Client: A tryptophan sits on a helix of my target, a bacterial DUF1330 domain-containing protein, with charged side chains close by. How does my 86-residue minibinder meet that surface?

The target sequence is: MPAYIIFTRTKTIDRGELEKYWSMIKKTMNGHAIEVLVSYGNFDVLEGEDIEGIVVAKFPDMASAKNWYYSDSYKAAAAHRIKGAIYNGVLVEGIF

The starting binder is: SPKLSIEEQAAIAARVAEQILRELAAAGETDRLASPKKRDYYGDQVRVFYYEFMAETGGSASLTYDNPEARERILAYVRRKLREAQ

Co-folded model of the target and the binder:
């Protein structure tokens, strides 16, 4: 069963830290099977709280998604993401 | 080998986003450009593709916006990624 990590950005705090995070992301993917399906694409909030953008990444399974998210390389990048912006993140199993 | 600082890359990312947004406006895009907020959010997609390009090319200091050949390589990559995303 494929798995998805969904990030929504609710508030930008420090633009420089956020762009540092973006500059590091591609290298964190080395050695991981990741398909980025949405990267800050056009969106409309149909209901609920406003957001600033959304990222959707597809993985072969839940374990593969956790291997990337908890990897040392992603943790290093994520430190800048956390300083740069407030995100909500979920990992969810898909039907395909 | 010399590499661009994050501050230098952010400045180039901003110029790339400005150019792409002008191209969208000239092409008649309405929904992505419907508000200042939407323009900013779409600009973030452009910036992420720029940072992807810099990671894939090693981030050489010669990849500046003032260099016409470098600028065209950057814009060509970003335009291609945006077309593939549609």
């Amino acid at each position: 069963m494929p798995a998805y990590i969904i990030f929504t950005r609710t508030k930008t705090i420090d633009r420089g830290e956020l762009e540092k995070y973006w500059s590091m992301i591609k290298k964190t993917m080395n050695g991981h099977a990741i398909e980025v399906l949405v990267s800050y694409g056009n969106f409309d909030v149909l209901e609920g709280e406003d957001i600033e953008g959304i990222v959707v990444a597809k993985f072969p399974d839940m374990a593969s998604a956790k291997n990337w998210y908890y990897s040392d390389s992603y943790k290093a990048a994520a430190a800048h993401r956390i300083k740069g912006a407030i995100y909500n993140g979920v990992l969810v199993e898909g039907i395909f | 080998s010399p590499k661009l600082s994050i501050e230098e890359q952010a400045a180039i990312a901003a110029r790339v986003a400005e150019q792409i947004l002008r191209e969208l406006a000239a092409a008649g895009e309405t929904d992505r450009l419907a508000s200042p907020k939407k323009r900013d959010y779409y600009g973030d997609q452009v910036r992420v593709f720029y940072y992807e390009f810099m990671a894939e090319t090693g981030g050489s200091a010669s990849l500046t916006y003032d260099n016409p050949e470098a600028r065209e390589r950057i814009l060509a990559y970003v335009r291609r990624k945006l077309r593939e995303a549609q």

Consultant: Mainly through its second helix, which lies across target Trp22 and the loop around target Tyr40. All structures and binding effects here are computed predictions, not laboratory measurements. Each mutant is compared with the reference, the best design so far, initially your starting binder.

Client: If Q9V, K38R and R47L were the only differences from the reference, would binding stay the same?

Consultant: No, it is predicted to decrease. On the second helix, Leu47 still touches target Trp22 but gives up arginine's salt bridge to Glu19. Arg38 keeps the salt bridge to target Asp44 without lysine's hydrogen bond to Asn42. On the first helix, Val9 loses a faint touch on target Ser23. The lost polar contacts may be responsible, but no replacement is isolated.

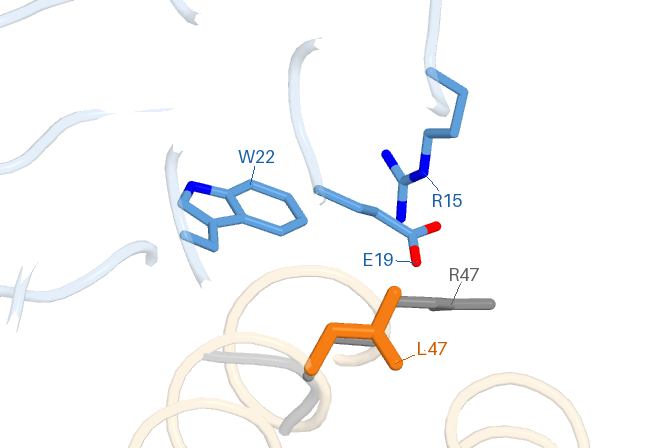
R47L, with the old side chain in gray, the new one in orange, and target Arg15, Glu19 and Trp22 in blue. In every panel, a dashed line is a polar contact in that particular model; the text counts only contacts that most of the models share.

Client: Is Q45N an upgrade?

Consultant: No, it's a predicted downgrade. Binder Gln45, on the second helix, rests against target Tyr40 and hydrogen-bonds to the backbone of Ser39. Asparagine keeps the packing but loses the bond, probably because it is one carbon shorter. Binder Lys38 also loses its hydrogen bond to target Asn42.

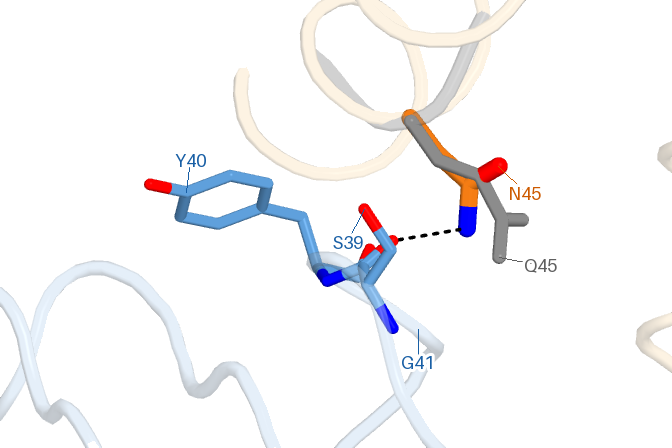
Q45N beside target Ser39, Tyr40 and Gly41.

Client: How would Q9N, K38T and D44Y change engagement with the target?

Consultant: They greatly weaken predicted engagement. In the reference, binder Asp44 on the second helix pairs with target Arg9 and Arg15, while binder Lys38 pairs with the target's own Asp44. Removing those binder charges is a plausible cause, but the mutant has no reliable placement from which to read new contacts.

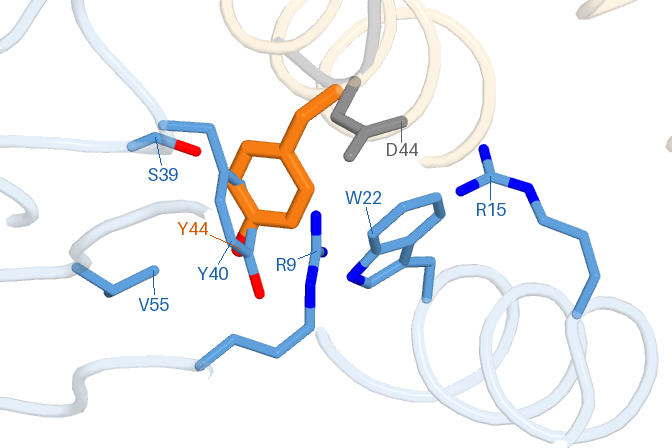
D44Y laid onto the reference pose, near target Arg9, Arg15, Trp22 and Tyr40.

Client: Characterise the effect of A10R.

Consultant: Favourable: predicted binding improves, and this mutant becomes the reference. Ala10, on the first helix, only grazes target Glu19. Arginine reaches far enough to lie against target Gly16 and Glu19 and form a salt bridge with the latter. That apparently outweighs losing the hydrogen bond between binder Lys38 and target Asn42.

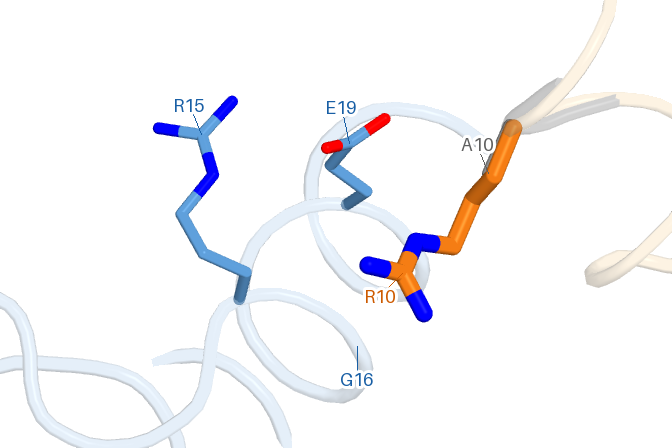
A10R beside target Arg15, Gly16 and Glu19.

Client: With Y51N as the only difference, would binding hold steady?

Consultant: No, it is expected to fall sharply. Tyr51, on the second helix, lays its ring against target Glu19, Trp22 and Ser23 and hydrogen-bonds to Glu19. Asparagine is presumably too small to cover that patch, though where this mutant would sit is uncertain.

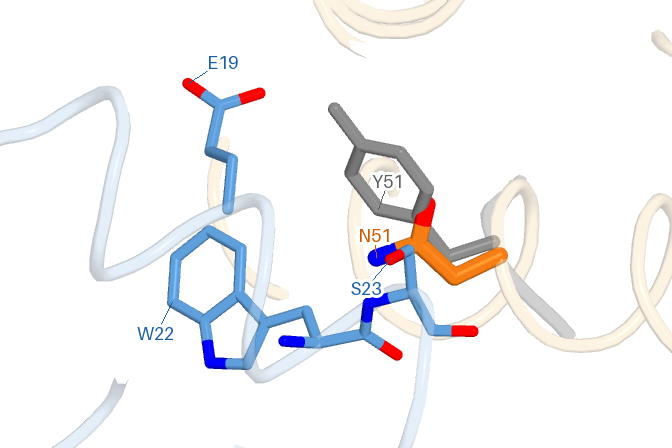
Y51N laid onto the reference pose, with target Glu19, Trp22 and Ser23.

Client: Are R10N, R32H and K38S together an upgrade?

Consultant: No, they're a large predicted downgrade. They remove the binder charges that pair with target Glu19 and Asp44, and alter the loop residue, Arg32, that leans on target Asn42. No dependable bound arrangement emerges, and the loss can't be divided among the replacements.

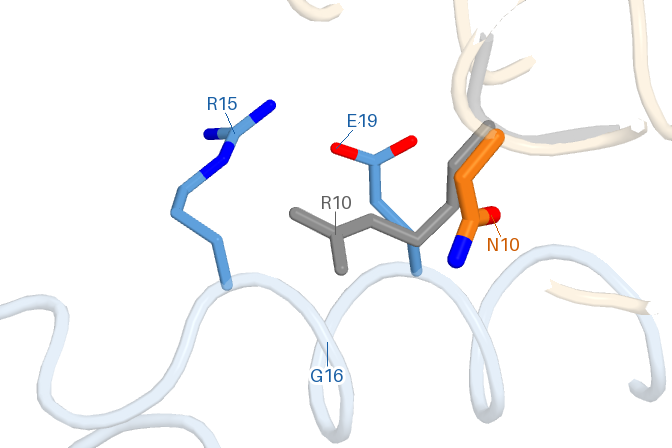
R10N laid onto the reference pose, with target Arg15, Gly16 and Glu19.

Client: What would Q45M do to engagement?

Consultant: It weakens modelled engagement. Methionine has roughly glutamine's reach and still meets target Tyr40, but lacks the amide that bonds to the Ser39 backbone. Taken with the asparagine mutant, this suggests that the position needs both length and a hydrogen-bonding tip.

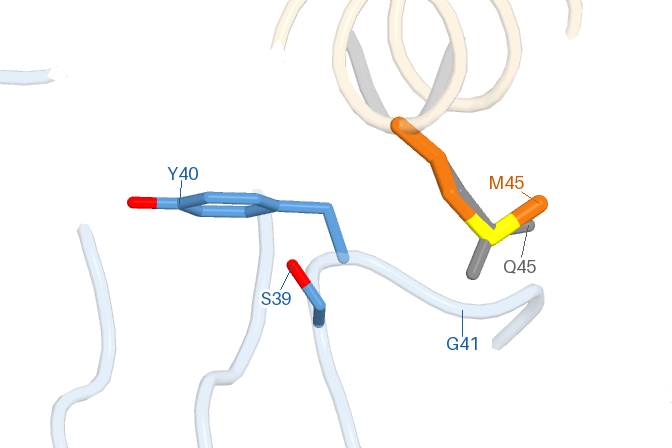
Q45M beside target Ser39, Tyr40 and Gly41.

Client: How would you characterise E56F?

Consultant: Unfavourable: predicted binding suffers. Glu56, toward the end of the second helix, lies against target Lys26 and forms a salt bridge with it. Phenylalanine makes no lasting contact, so this edge of the site seems to reward complementary charge over hydrophobic bulk.

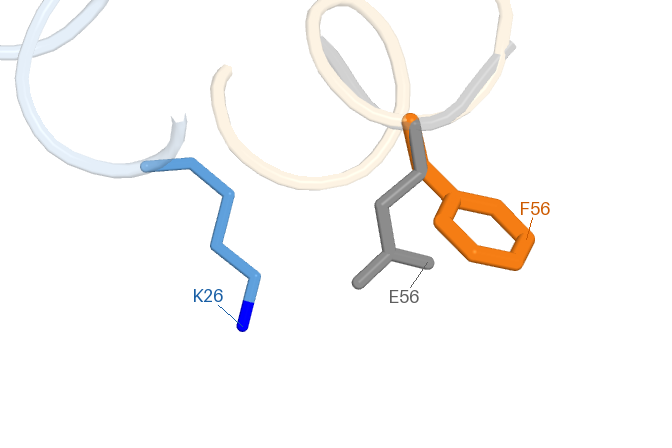
E56F beside target Lys26.

Client: If L24A were the only difference, would binding remain the same?

Consultant: No, it is predicted to increase, so L24A joins A10R in the reference. Neither leucine nor alanine at this first-helix position stays in contact with the target. Binder Lys38 regains its hydrogen bond to target Asn42, which could reflect an indirect adjustment, but no direct contact explains the gain.

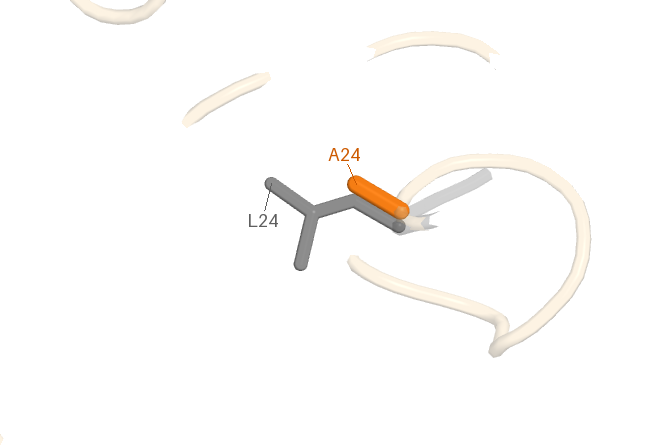
L24A, with no target residue near enough to be drawn.

Client: Is Q9K an upgrade over the reference?

Consultant: No, it's a sideways move in predicted binding, and isn't kept. Binder Gln9 only brushes target Ser23, and lysine finds no steady partner. An added charge seems to offer little without something to pair with.

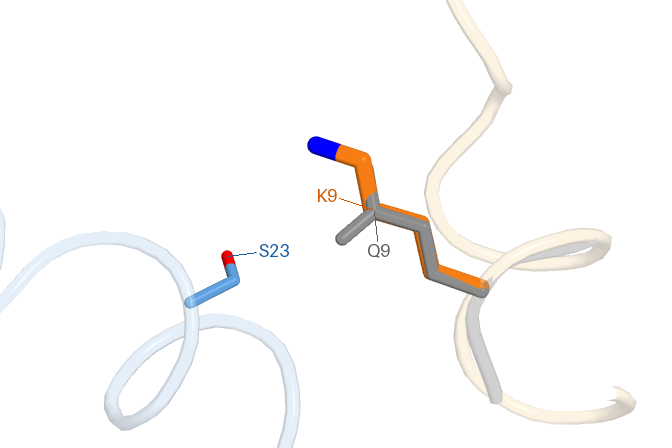
Q9K beside target Ser23.

Client: How would Y51T change engagement?

Consultant: It weakens computed engagement severely. Threonine still touches target Trp22 and Ser23, but loses tyrosine's packing and hydrogen bond with Glu19. Both side chains carry a hydroxyl, so the likely difference is the ring, which supplies a broad surface and holds that hydroxyl far from the backbone.

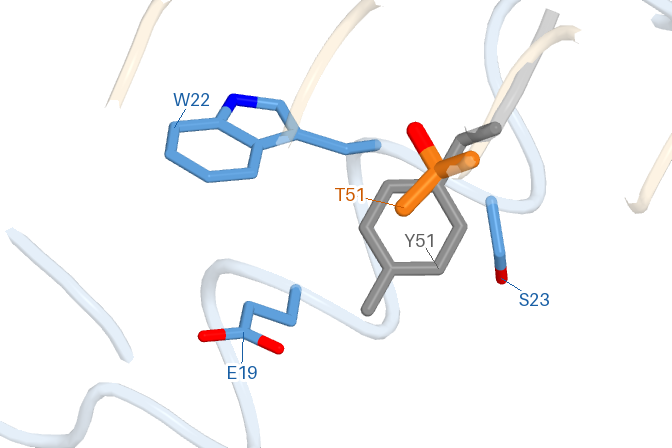
Y51T beside target Glu19, Trp22 and Ser23.

Client: Characterise the effect of V48I.

Consultant: Neutral: predicted binding is essentially unaltered, and valine stays. Either side chain at this second-helix position nestles against target Trp22 and Tyr40. These aromatic residues appear to accommodate an extra carbon without rewarding it.

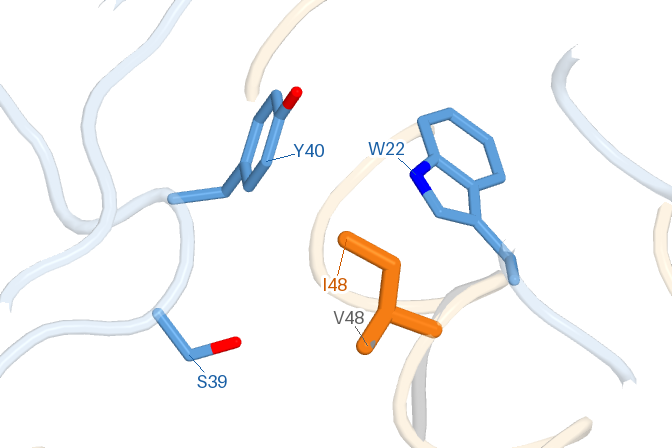
V48I beside target Trp22, Ser39 and Tyr40.

Client: Would binding stay the same with I6M alone?

Consultant: Yes, it is expected to stay about the same, so Ile6 remains. From the first helix, isoleucine touches target Lys20, while methionine also reaches Glu19 and Ser23. The wider contact brings no clear benefit, perhaps because holding a flexible side chain still has a cost.

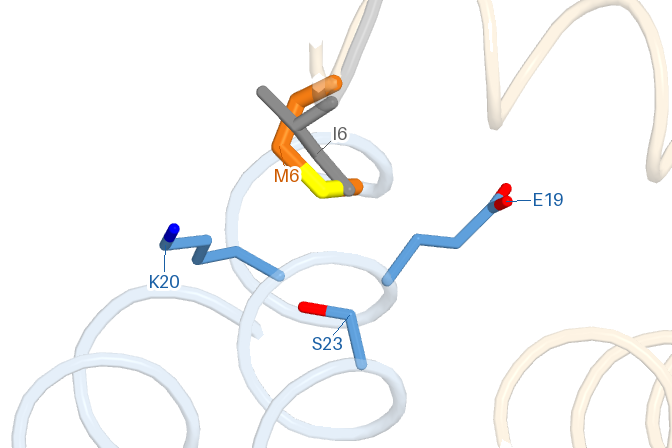
I6M beside target Glu19, Lys20 and Ser23.

Client: Is K38R by itself an upgrade?

Consultant: No, it's a predicted sideways move, and lysine stays. Arginine preserves the positive charge, the salt bridge to target Asp44 and the hydrogen bond to Asn42. The earlier loss with Q9V and R47L therefore probably comes from those replacements or from the combination.

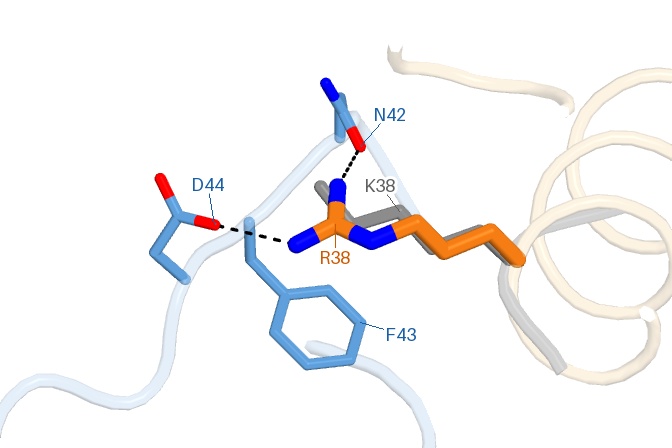
K38R beside target Asn42, Phe43 and Asp44.

Client: How would D44W affect engagement?

Consultant: It greatly weakens predicted engagement. Tryptophan spreads over target Arg9, Arg15, Leu18, Glu19, Trp22 and Tyr40, but cannot make aspartate's salt bridges to the arginines. Other contacts shift, with binder Asp40 now pairing with target Arg15. Evidently neither that nor the extra packing makes up for a small, well-placed acid.

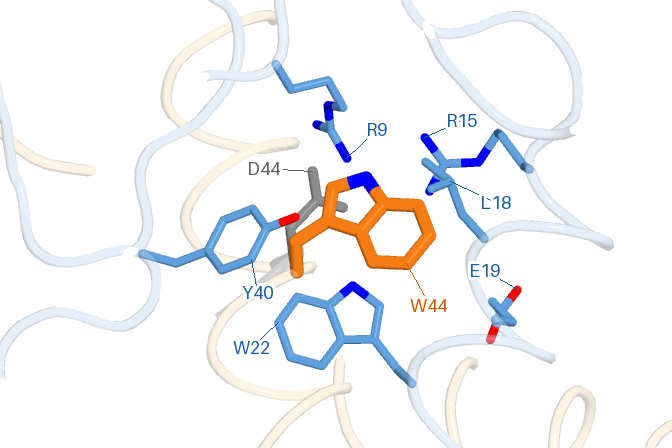
D44W among target Arg9, Arg15, Leu18, Glu19, Trp22 and Tyr40.

Client: Characterise D44Y, V48Y and Y51I together.

Consultant: Strongly unfavourable: modelled binding suffers badly. Binder Tyr44 touches target Arg9 without aspartate's salt bridges, Tyr48 still meets target Trp22 and Tyr40, and Ile51 keeps its packing partners but cannot hydrogen-bond to target Glu19. Binder Ile6 and Arg10 also lose packing. Lost polar contacts and altered fit may both contribute.

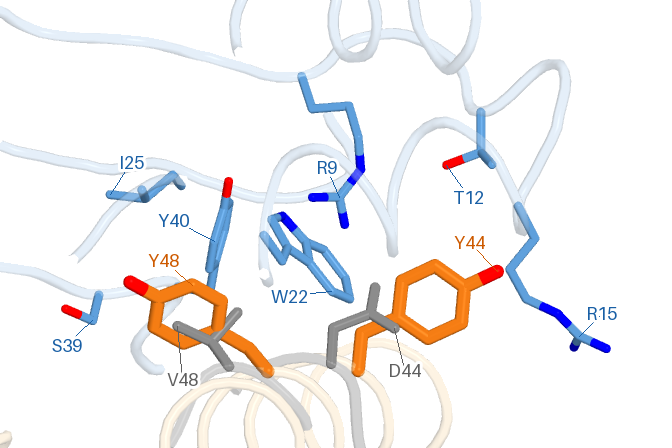
D44Y and V48Y near target Arg9, Arg15, Trp22 and Tyr40.

Client: If R32A were the only difference, would binding remain the same?

Consultant: Yes, predicted binding is about the same, and the reference keeps arginine. Alanine in this binder loop still touches target Asn42, suggesting that the contact doesn't need a long, charged side chain.

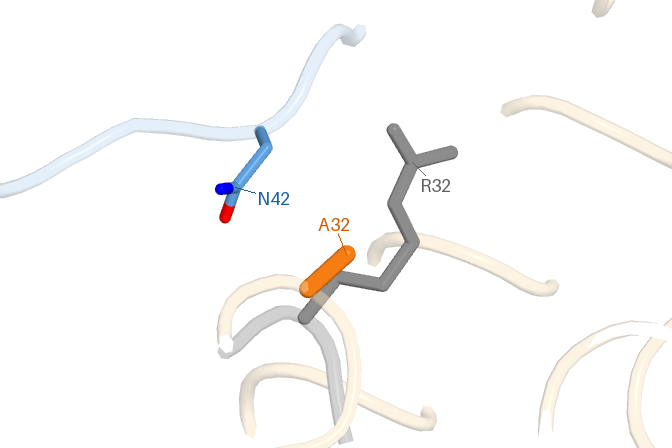
R32A beside target Asn42.

Client: Is the mutant with A13S, Q45M and Y51S an upgrade?

Consultant: No, it's a steep predicted downgrade, with no trustworthy placement on the target. In the reference, first-helix Ala13 merely skims target Glu19, whereas binder Gln45 and Tyr51 both pack and hydrogen-bond. The single mutants make positions 45 and 51 the likelier causes, but the share of A13S is unknown.

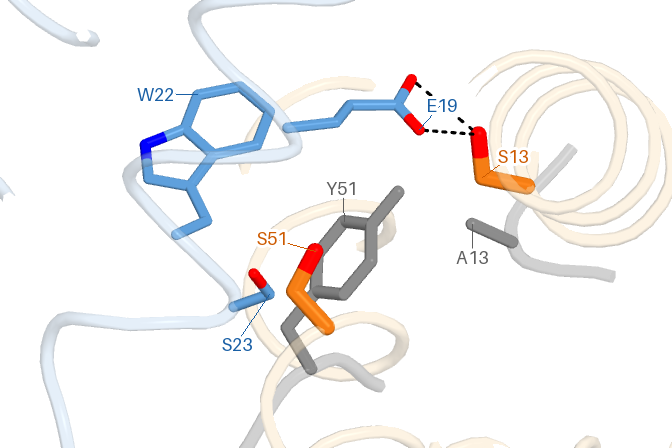
Y51S and A13S with target Glu19, Trp22 and Ser23.

Client: How would E29L, Y41N and T64D change engagement?

Consultant: They strengthen predicted engagement, and all three enter the reference. Binder loop positions 29 and 64 have no steady target contact before or after. On the second helix, Asn41 keeps tyrosine's contact with target Phe43 but not Glu52. Binder Lys37 now settles against target Phe43 and Asp50, and binder Arg32 hydrogen-bonds to the backbone of target Tyr40. A smaller residue at 41 may let its neighbours approach, but no replacement can be credited alone.

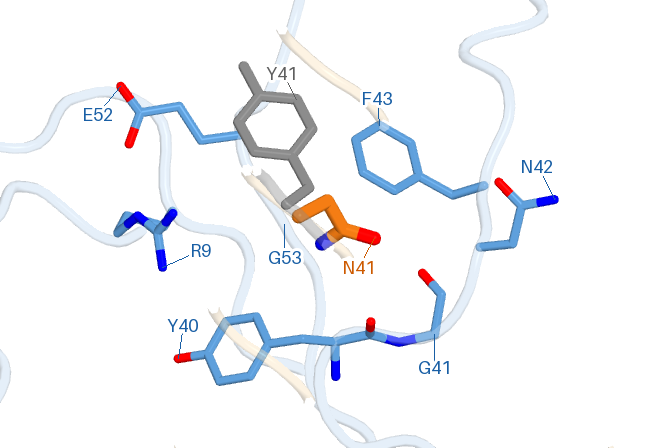
Y41N near target Tyr40, Asn42, Phe43 and Glu52.

Client: Which design comes out best overall?

Consultant: The one carrying A10R, L24A, E29L, Y41N and T64D. It is predicted to bind far better than the start, with a confidently modelled interface.

Its sequence is: SPKLSIEEQRAIAARVAEQILREAAAAGLTDRLASPKKRDNYGDQVRVFYYEFMAETGGSASLDYDNPEARERILAYVRRKLREAQ

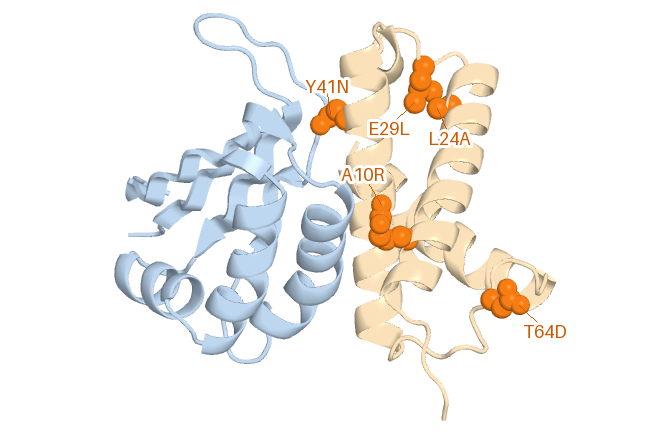
The whole final complex, with the target pale blue, the binder pale orange, and side chains that differ from the start as orange spheres.

Client: So what does this target want from a binder?

Consultant: The predictions favour a helix that covers target Trp22 and Tyr40 while matching the surrounding charges. The strongest preferences are for a small acid at binder position 44, facing target Arg9 and Arg15, and tyrosine at 51, spanning target Glu19, Trp22 and Ser23. Between them, glutamine at 45 reaches the target backbone at Ser39, and either valine or isoleucine suits 48.

Around that centre, they favour glutamate at binder position 56 for target Lys26, lysine or arginine at 38 for target Asp44, and possibly arginine at 47 for target Glu19. Arginine at 10 helps too, although in the final model it lies against target Gly16 and Glu19 without the salt bridge. Alanine at 24 is favoured for unclear reasons, and Leu29, Asn41 and Asp64 only as a set. Binder positions 6, 9 and 32 tolerate the single replacements tried.

The predictions argue against trading salt bridges for aromatic bulk, shortening or removing the amide side chain at binder position 45, and shrinking the tyrosine at 51.